# Nanobody substitutions against a Vibrionaceae glucosyltransferase

The target was UDP-glucose--lipooligosaccharide glucosyltransferase from Vibrionaceae.

Target sequence: MTPGELGCFASHYLLWEKCVQIDEPIVVIEDDAQLEPWFDDSFDDLAAFTPYGYLRLFVNGRYRPFTVIDKSQRHKVVHYHRGPGATRAYFITPSAASKFIASAHEWILAVDDYMDQFWNNNVPCRGLMPGVVKNETDFVSSVGKGEKVSKINRLTREIYNFRCALSRKWYLFRHPPSKG

Starting nanobody, numbered sequentially: EVQLVESGGGLVQPGGSLRLSCAASGFTSKYYTMAWFRQAPGKEREGVSGIISGSGNTYYADSVKGRFTISSDNAKNTVYLQMNSLRPEDTAVYYCARVDVVIHGHLKEEVYDYWGKGTLVTVSS

The predicted pose of the binder on its target:
């Protein structure tokens, strides 16, 4: 994990601790995020969504399968079957924050990857559609990720990814996306 | 380096009006919650009103609804409390408070990390 990724993880971890300390739901928004015009109208609806624990507040361009588990006049609450990544904006309750804290023993993963691992942290990955925070306008080209790695390092990563996929599917089998 | 400075307190007759200001400096967060608290002599400090940055969402204690209005001027990094129809029981030291997270609907003292030194409001004949 890079120094920047470590700093990002630390920032979210401190906010989870704050959420638990004050025993109140919070909304985390990155400083460079832009609000949708309906943010204020939807903010009262977020109080009604407290039972869902952790809600992503923006929809990024990465499609993931989901189940609709609730709806309001403006939004659907979706339960993602696989986390779409990114931490631009989210709503979180003390209960969900406590679970993120309890499972964050070693900061090995980037924080958005960690938050997507609901099979490890027991926090369902849920969100609003449409979001209340704007999506990123452009992506940054990833150059250099094709650097040559040893077969051993690549194999280790492939085994890890496979084990994650198995754990995710097993978790969803035992805890089907449902309700409300 | 971060600082909250209240101003606008003073003596006013019952039924009168005052406008308090809270100037914030040194803060870097774009999204935050600010609130006004007050403490009357011999009483515990209580929440009065709050406002969320980046939006128009506001909240008020029941005792001040309809009489007090909270607002912000983001260009000046200042939050205001317009107090109308003042009563003797509104006499207190008024404090500005801030936390660098968006929180809905609660005037709990322990939520806020940063505090001003307060400004005295006296409502007396």
């Amino acid at each position: 994990m890079t120094p920047g990724e470590l700093g990002c993880f630390a920032s979210h971890y401190l906010l989870w601790e704050k959420c638990v300390q004050i025993d109140e739901p919070i909304v985390v928004i990155e400083d460079d995020a832009q609000l949708e015009p309906w943010f204020d109208d939807s903010f009262d609806d977020l109080a009604a969504f407290t039972p869902y624990g952790y809600l992503r507040l923006f929809v990024n361009g990465r499609y993931r399968p989901f189940t609709v588990i609730d709806k309001s006049q403006r939004h659907k609450v979706v339960h993602y079957h696989r986390g779409p990544g990114a931490t631009r904006a989210y709503f979180i309750t003390p209960s969900a924050a406590s679970k993120f804290i309890a499972s964050a023993h070693e900061w090995i993963l980037a924080v958005d990857d960690y938050m997507d691992q609901f099979w490890n942290n027991n926090v369902p990955c849920r969100g609003l559609m449409p979001g209340v925070v704007k999506n990123e306008t452009d992506f940054v080209s990833s150059v250099g990720k094709g650097e040559k790695v040893s077969k051993i390092n690549r194999l280790t990563r492939e085994i890890y990814n496979f084990r994650c996929a198995l754990s995710r599917k097993w978790y969803l089998f035992r805890h089907p996306p449902s309700k409300g | 380096e971060v600082q909250l400075v209240e101003s606008g307190g003073g003596l006013v007759q019952p039924g009168g009006s005052l406008r308090l200001s809270c100037a914030a400096s040194g803060f870097t967060s774009k999204y935050y919650t600010m609130a006004w608290f007050r403490q009357a002599p011999g009483k515990e400090r209580e929440g009065v009103s709050g406002i969320i940055s980046g939006s128009g969402n506001t909240y008020y204690a029941d005792s001040v609804k309809g009489r007090f209005t909270i607002s912000s001027d983001n260009a000046k990094n200042t939050v205001y409390l317009q107090m109308n129809s003042l009563r003797p029981e509104d006499t207190a030291v008024y404090y500005c408070a801030r936390v660098d997270v968006v929180i809905h609907g609660h005037l709990k003292e322990e939520v806020y990390d940063y505090w001003g030194k307060g400004t005295l409001v006296t409502v007396s004949s």

All structures and binding outcomes here were computed predictions, with no affinity measurements behind them.

## CDR1 and the CDR3 backbone pairing

The first step was K30D/D113T. In CDR1, K30 lay against target D31 and hydrogen-bonded to D31 and A33, while D113 in CDR3 formed a salt bridge with target K18. As modelled, the pair appeared to impair binding severely. No reliable complex emerged. Placing an acid beside target D31 and removing the salt bridge could both have contributed.

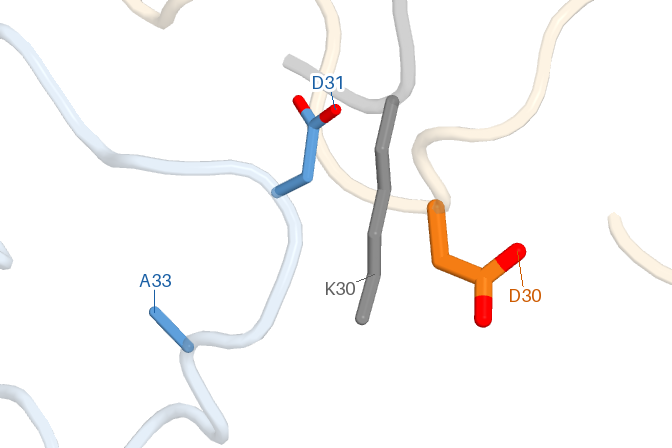
K30D near target D31 and A33, with the old side chain gray, the new one orange and target residues blue. Each close-up shows one of several predicted models, with close polar atoms joined by dashes; the text counts only contacts that most of the models share.

V102I/E110Q changed two CDR3 residues. V102 paired backbone to backbone with target V27 and packed against V27 and F43; E110 only grazed target K18 and I22. The modelled variant was seemingly a stronger binder and became the template. Both positions kept their contacts, and binder N57 gained a hydrogen bond to target D40. Isoleucine may have filled the hydrophobic site better, though its effect could not be separated from that of Q110.

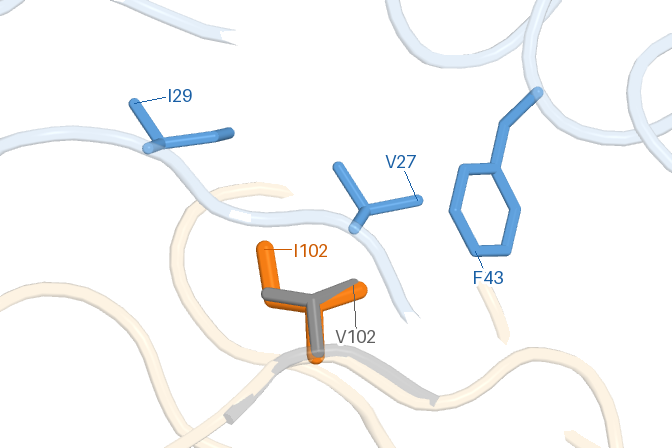
V102I with target V27, I29 and F43.

## CDR3 around target L15, K18 and I26

V101P replaced a valine resting on target L15 and I26. Predicted binding was impaired. Proline kept only the L15 contact, and binder G56 and N57 lost their hydrogen bonds to target D40. Its ring probably fitted less well and constrained the backbone beside the pairing with target V27.

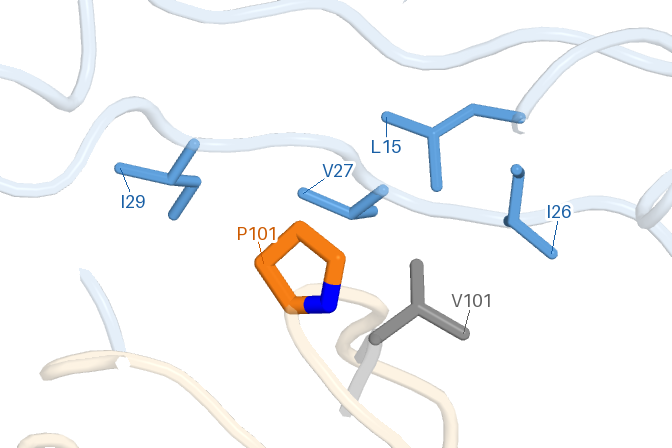
V101P with target L15, I26, V27 and I29.

Next came V99Y, at a CDR3 residue that just brushed target K18. In the model it appeared to weaken binding. Tyrosine packed against K18, but binder V101 lost target I26, suggesting that the ring had disturbed a more useful contact nearby.

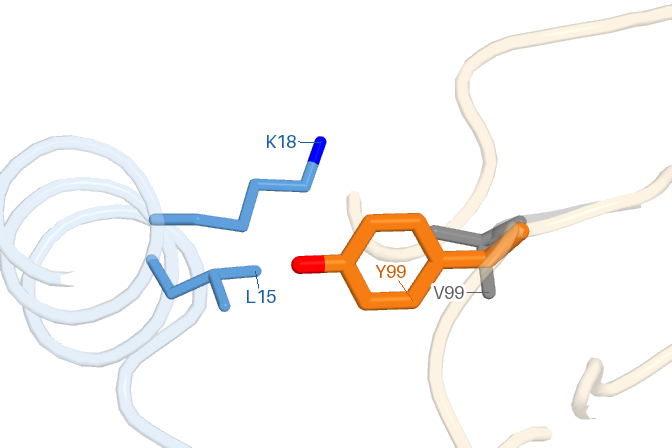
V99Y with target L15 and K18.

G105I added a side chain where CDR3 had no persistent contact with the target. The modelled variant was seemingly no different as a binder and was not retained. Isoleucine found no partner either. The bond from binder N57 to target D40 disappeared, so it was probably worth little.

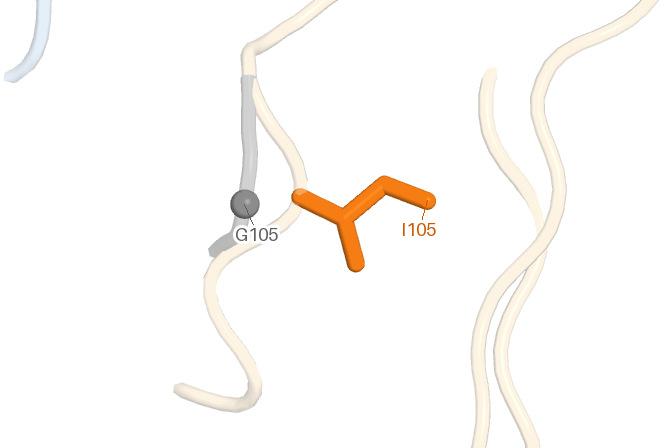
G105I, with no target residue near enough to draw.

V101F put an aromatic ring in place of the valine on target L15 and I26. Predicted binding was greatly impaired. Phenylalanine reached target L15, K18, I22 and I26, yet binder G56 and N57 lost their bonds to target D40. Despite touching more, the ring was probably too large to let the nanobody seat properly.

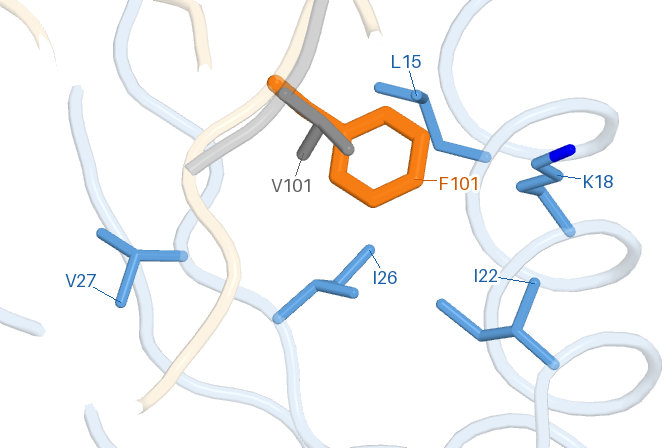
V101F with target L15, K18, I22, I26 and V27.

I102S/H106Y altered the isoleucine lying on target V27 and F43, along with a CDR3 histidine that packed against and hydrogen-bonded to target E24. The pair appeared to weaken modelled binding drastically. There was no dependable pose to inspect. Losing hydrophobic bulk at 102 was a plausible cause, but the tyrosine could have shared the blame.

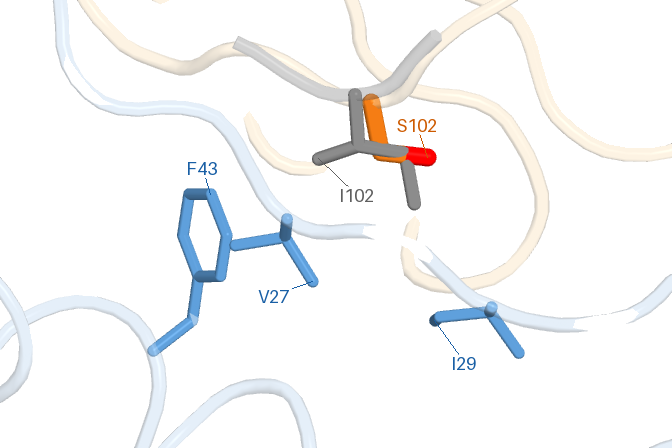
I102S laid onto the template's pose, with target V27, I29 and F43.

## CDR1 and the base of CDR3

K30L substituted the lysine bonded to target D31 and A33. The modelled variant was seemingly a weaker binder. Leucine still packed against D31, but both hydrogen bonds went, as did those from binder G56 and N57 to target D40. This acidic, polar site apparently suited lysine better than a plain hydrocarbon.

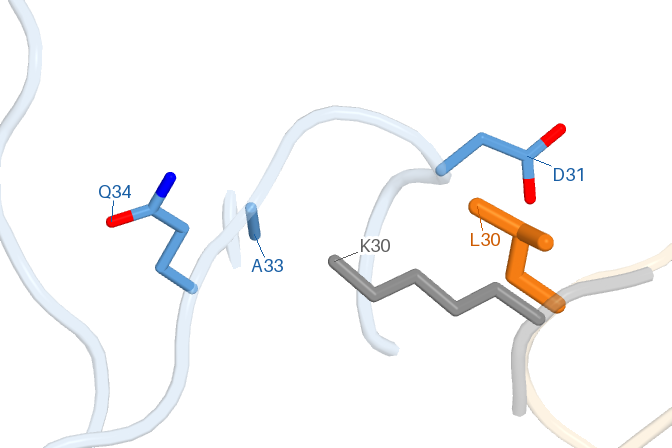
K30L with target D31, A33 and Q34.

V99G removed the side chain that skimmed target K18. Predicted binding was reduced. Glycine made no lasting contact, and the surroundings shifted: binder I103 traded target I26 for E24, Q110 gained a backbone bond to target K18, V101 lost target L15, and G56 lost its bond to target D40. Since tyrosine had also fared worse, valine probably had the right size to support the loop.

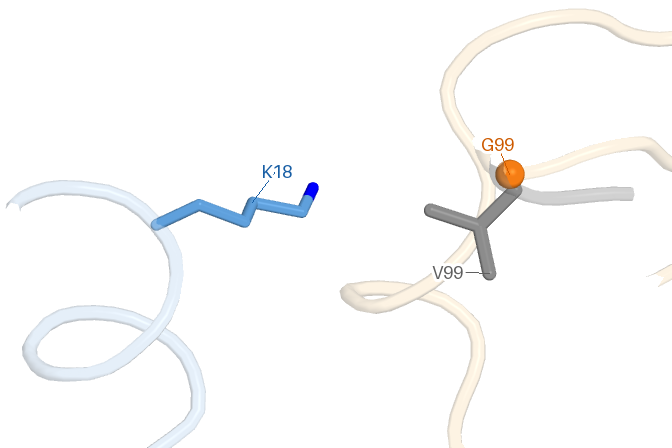
V99G with target K18.

## CDR2 and the target helix at F39 to D44

G56P replaced the CDR2 glycine whose backbone hydrogen-bonded to target D40. In the model it appeared to leave binding essentially unaffected, and the template stayed. Proline, which has no amide hydrogen, packed against D40 instead, and binder N57 also lost its bond there. Either packing compensated or these bonds contributed little.

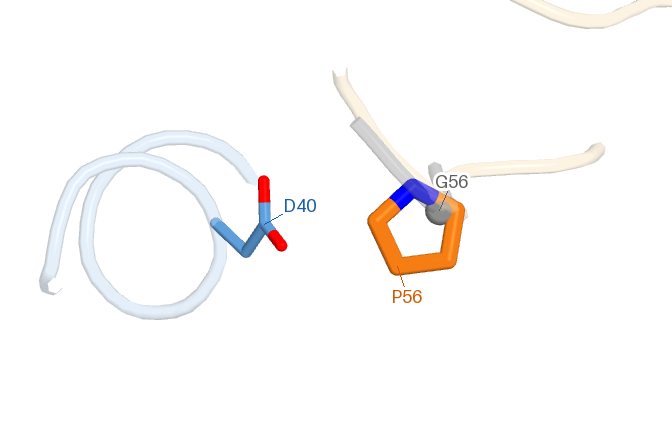
G56P with target D40.

In N57R/D113W, the asparagine had bonded to target D40 and rested on F43, and the aspartate had paired with target K18. The modelled variant was seemingly a weaker binder. Arginine exchanged those contacts for a salt bridge with target D44, while tryptophan merely packed against K18. Binder G56 and V111 lost their backbone bonds to target D40 and K18, respectively. The new charge pair evidently did not make up for the combined losses.

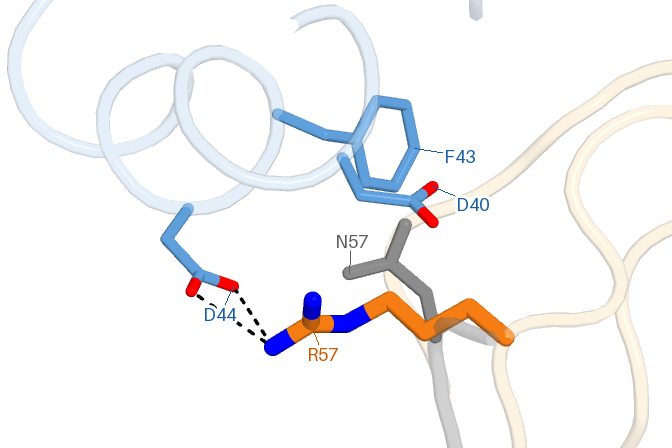
N57R with target D40, F43 and D44.

S55N lengthened a CDR2 serine that hydrogen-bonded to target D40. Predicted binding was impaired. Asparagine touched D40 without bonding, binder G56 and N57 lost their bonds to it too, and I103 slipped off target I26. The larger side chain may have crowded the turn.

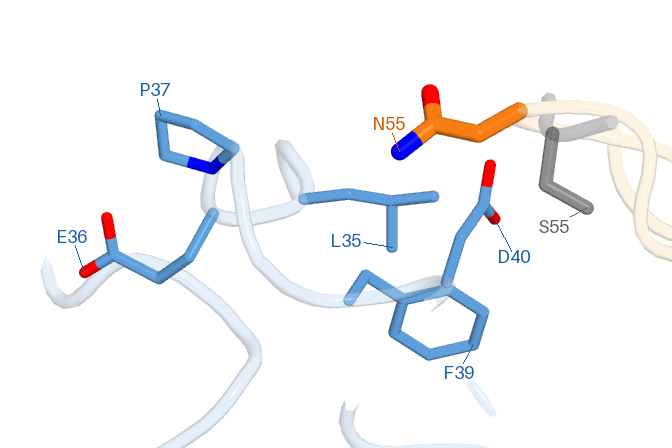
S55N with target L35, E36, P37, F39 and D40.

N57I exchanged the amide bonded to target D40 and lying on F43 for a branched hydrocarbon. As modelled, it appeared to enhance binding, and it entered the template. Isoleucine packed against target F39, D40 and F43, while binder I102 now reached target I29. Covering the two phenylalanines was probably worth more than the surrendered hydrogen bond.

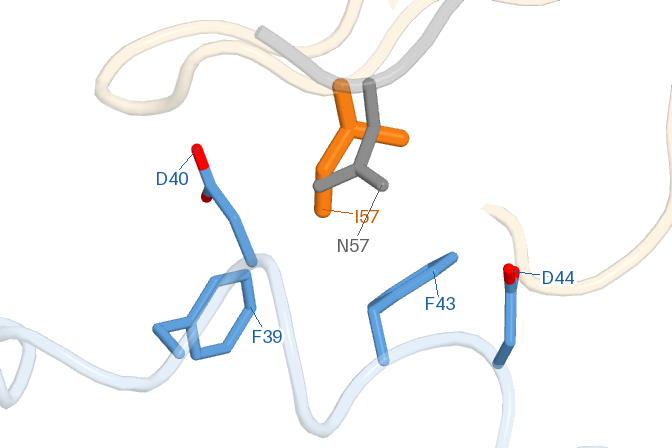
N57I with target F39, D40, F43 and D44.

I57N/I102V restored two starting residues, replacing the isoleucines that both touched target F43 and also reached F39 and I29, respectively. The modelled variant was seemingly a weaker binder. The F39 and I29 contacts vanished, although binder S55 regained its bond to target D40. This again suggested that hydrophobic coverage mattered more, without isolating position 102.

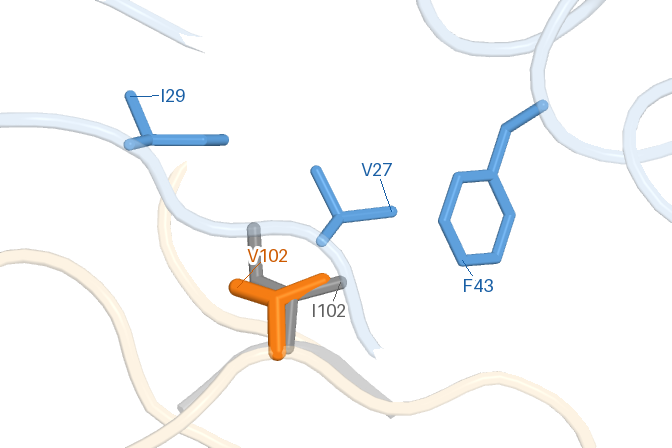
I102V with target V27, I29 and F43.

## CDR3 and its flanking loops

D100N/H106E changed two CDR3 residues, neither of which held a stable target contact in this template. Predicted binding was improved, and both were carried forward. N100 remained out of contact and E106 only brushed target E24. The contacts did not explain the gain, nor could either substitution be credited alone.

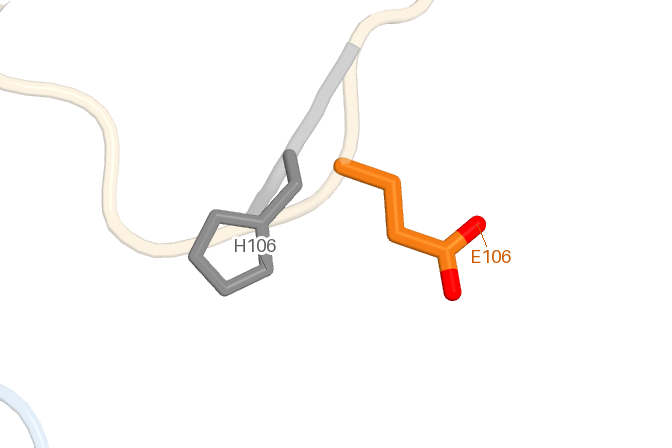
H106E, with no target residue near enough to draw.

Y31F/V101M involved the CDR1 tyrosine, which lay against target I29, E30, D31 and L35 and hydrogen-bonded to the A33 backbone, and the valine on target L15 and I26. The pair appeared to impair modelled binding severely. Phenylalanine, lacking the hydroxyl, lost the A33 bond and the E30 contact, while methionine traded L15 for target K18. Either could have been costly, and the result fitted the earlier preference for valine at 101.

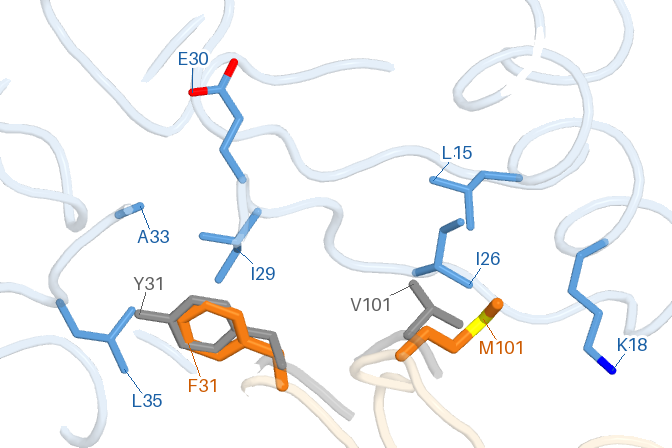
Y31F/V101M with target L15, K18, I26, I29, E30, A33 and L35.

G56K/D113Y replaced the glycine bonded to target D40 and the aspartate paired with target K18. The modelled variant was seemingly a much weaker binder. Lysine preserved the backbone bond, but tyrosine scarcely reached K18. Binder V101, K108 and V111 also lost contacts with target L15, E24 and K18, respectively. The missing salt bridge was the likelier cause, although D113 was never changed alone.

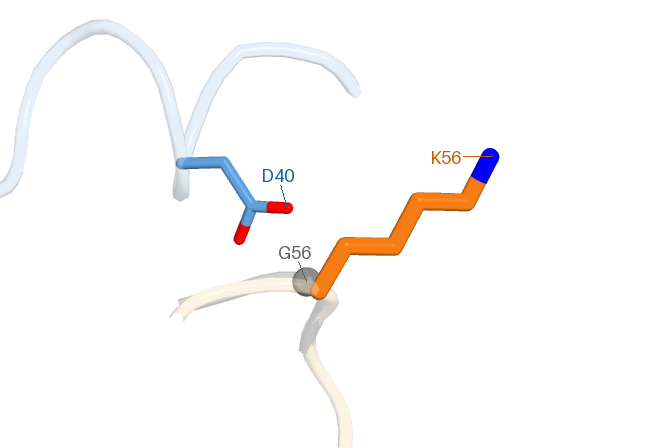
G56K with target D40.

I57S/E106H shortened the isoleucine on target F39, D40 and F43 and reverted the glutamate that grazed target E24. Predicted binding was greatly impaired. Serine kept only a glancing contact with D40, histidine packed against E24, and binder H104 lost target F43. Uncovering the phenylalanines probably mattered, though the reversion may have added to the loss.

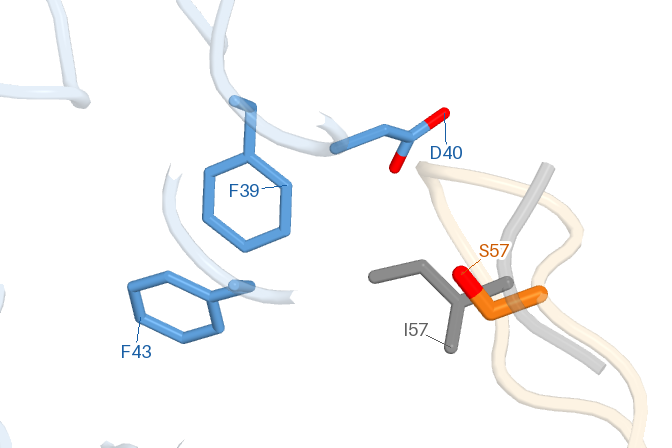
I57S with target F39, D40 and F43.

## The resulting interface

The best design carried N57I/D100N/V102I/H106E/E110Q. It had a confidently modelled interface and was predicted to bind far better than the starting nanobody.

Final sequence: EVQLVESGGGLVQPGGSLRLSCAASGFTSKYYTMAWFRQAPGKEREGVSGIISGSGITYYADSVKGRFTISSDNAKNTVYLQMNSLRPEDTAVYYCARVNVIIHGELKEQVYDYWGKGTLVTVSS

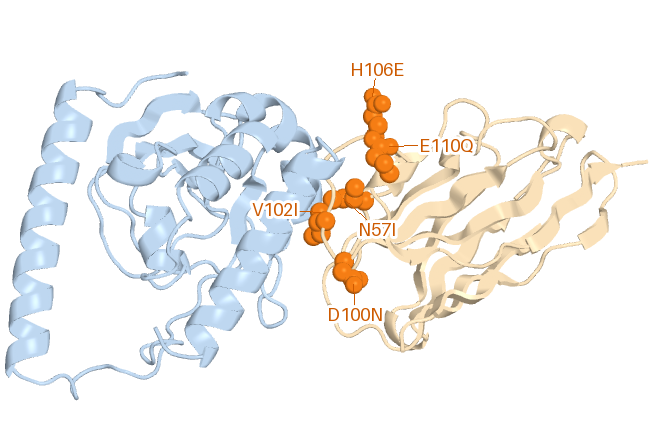
The final complex, with the target pale blue, the binder pale orange and side chains that differ from the start as orange spheres.

The predictions favored branched hydrophobic side chains on the target's nonpolar surface: binder I57 over F39 and F43, I102 on V27, I29 and F43 with its backbone paired to V27, and a compact V101 on L15 and I26. Binder I52 and H104, never substituted, also covered target F43, with H104 further contacting P25, L46, A47 and F91.

Around that core, the favored design kept binder K30 and Y31 bonded to the target loop at D31 and A33, an acidic D113 and the V111 backbone engaging target K18, and a basic K108 paired with target E24. It also kept a small S55 and a medium-sized V99.

The predictions argued against proline or bulk at 101, much larger or smaller residues at 99, and leucine at 30. Paired substitutions also cautioned against serine at 57 or 102 and against losing the Y31 hydroxyl or the D113 charge. Binder positions 56 and 105 tolerated the single changes tried, and the modelled hydrogen bonds to target D40 seemed less valuable than good packing on the neighboring phenylalanines.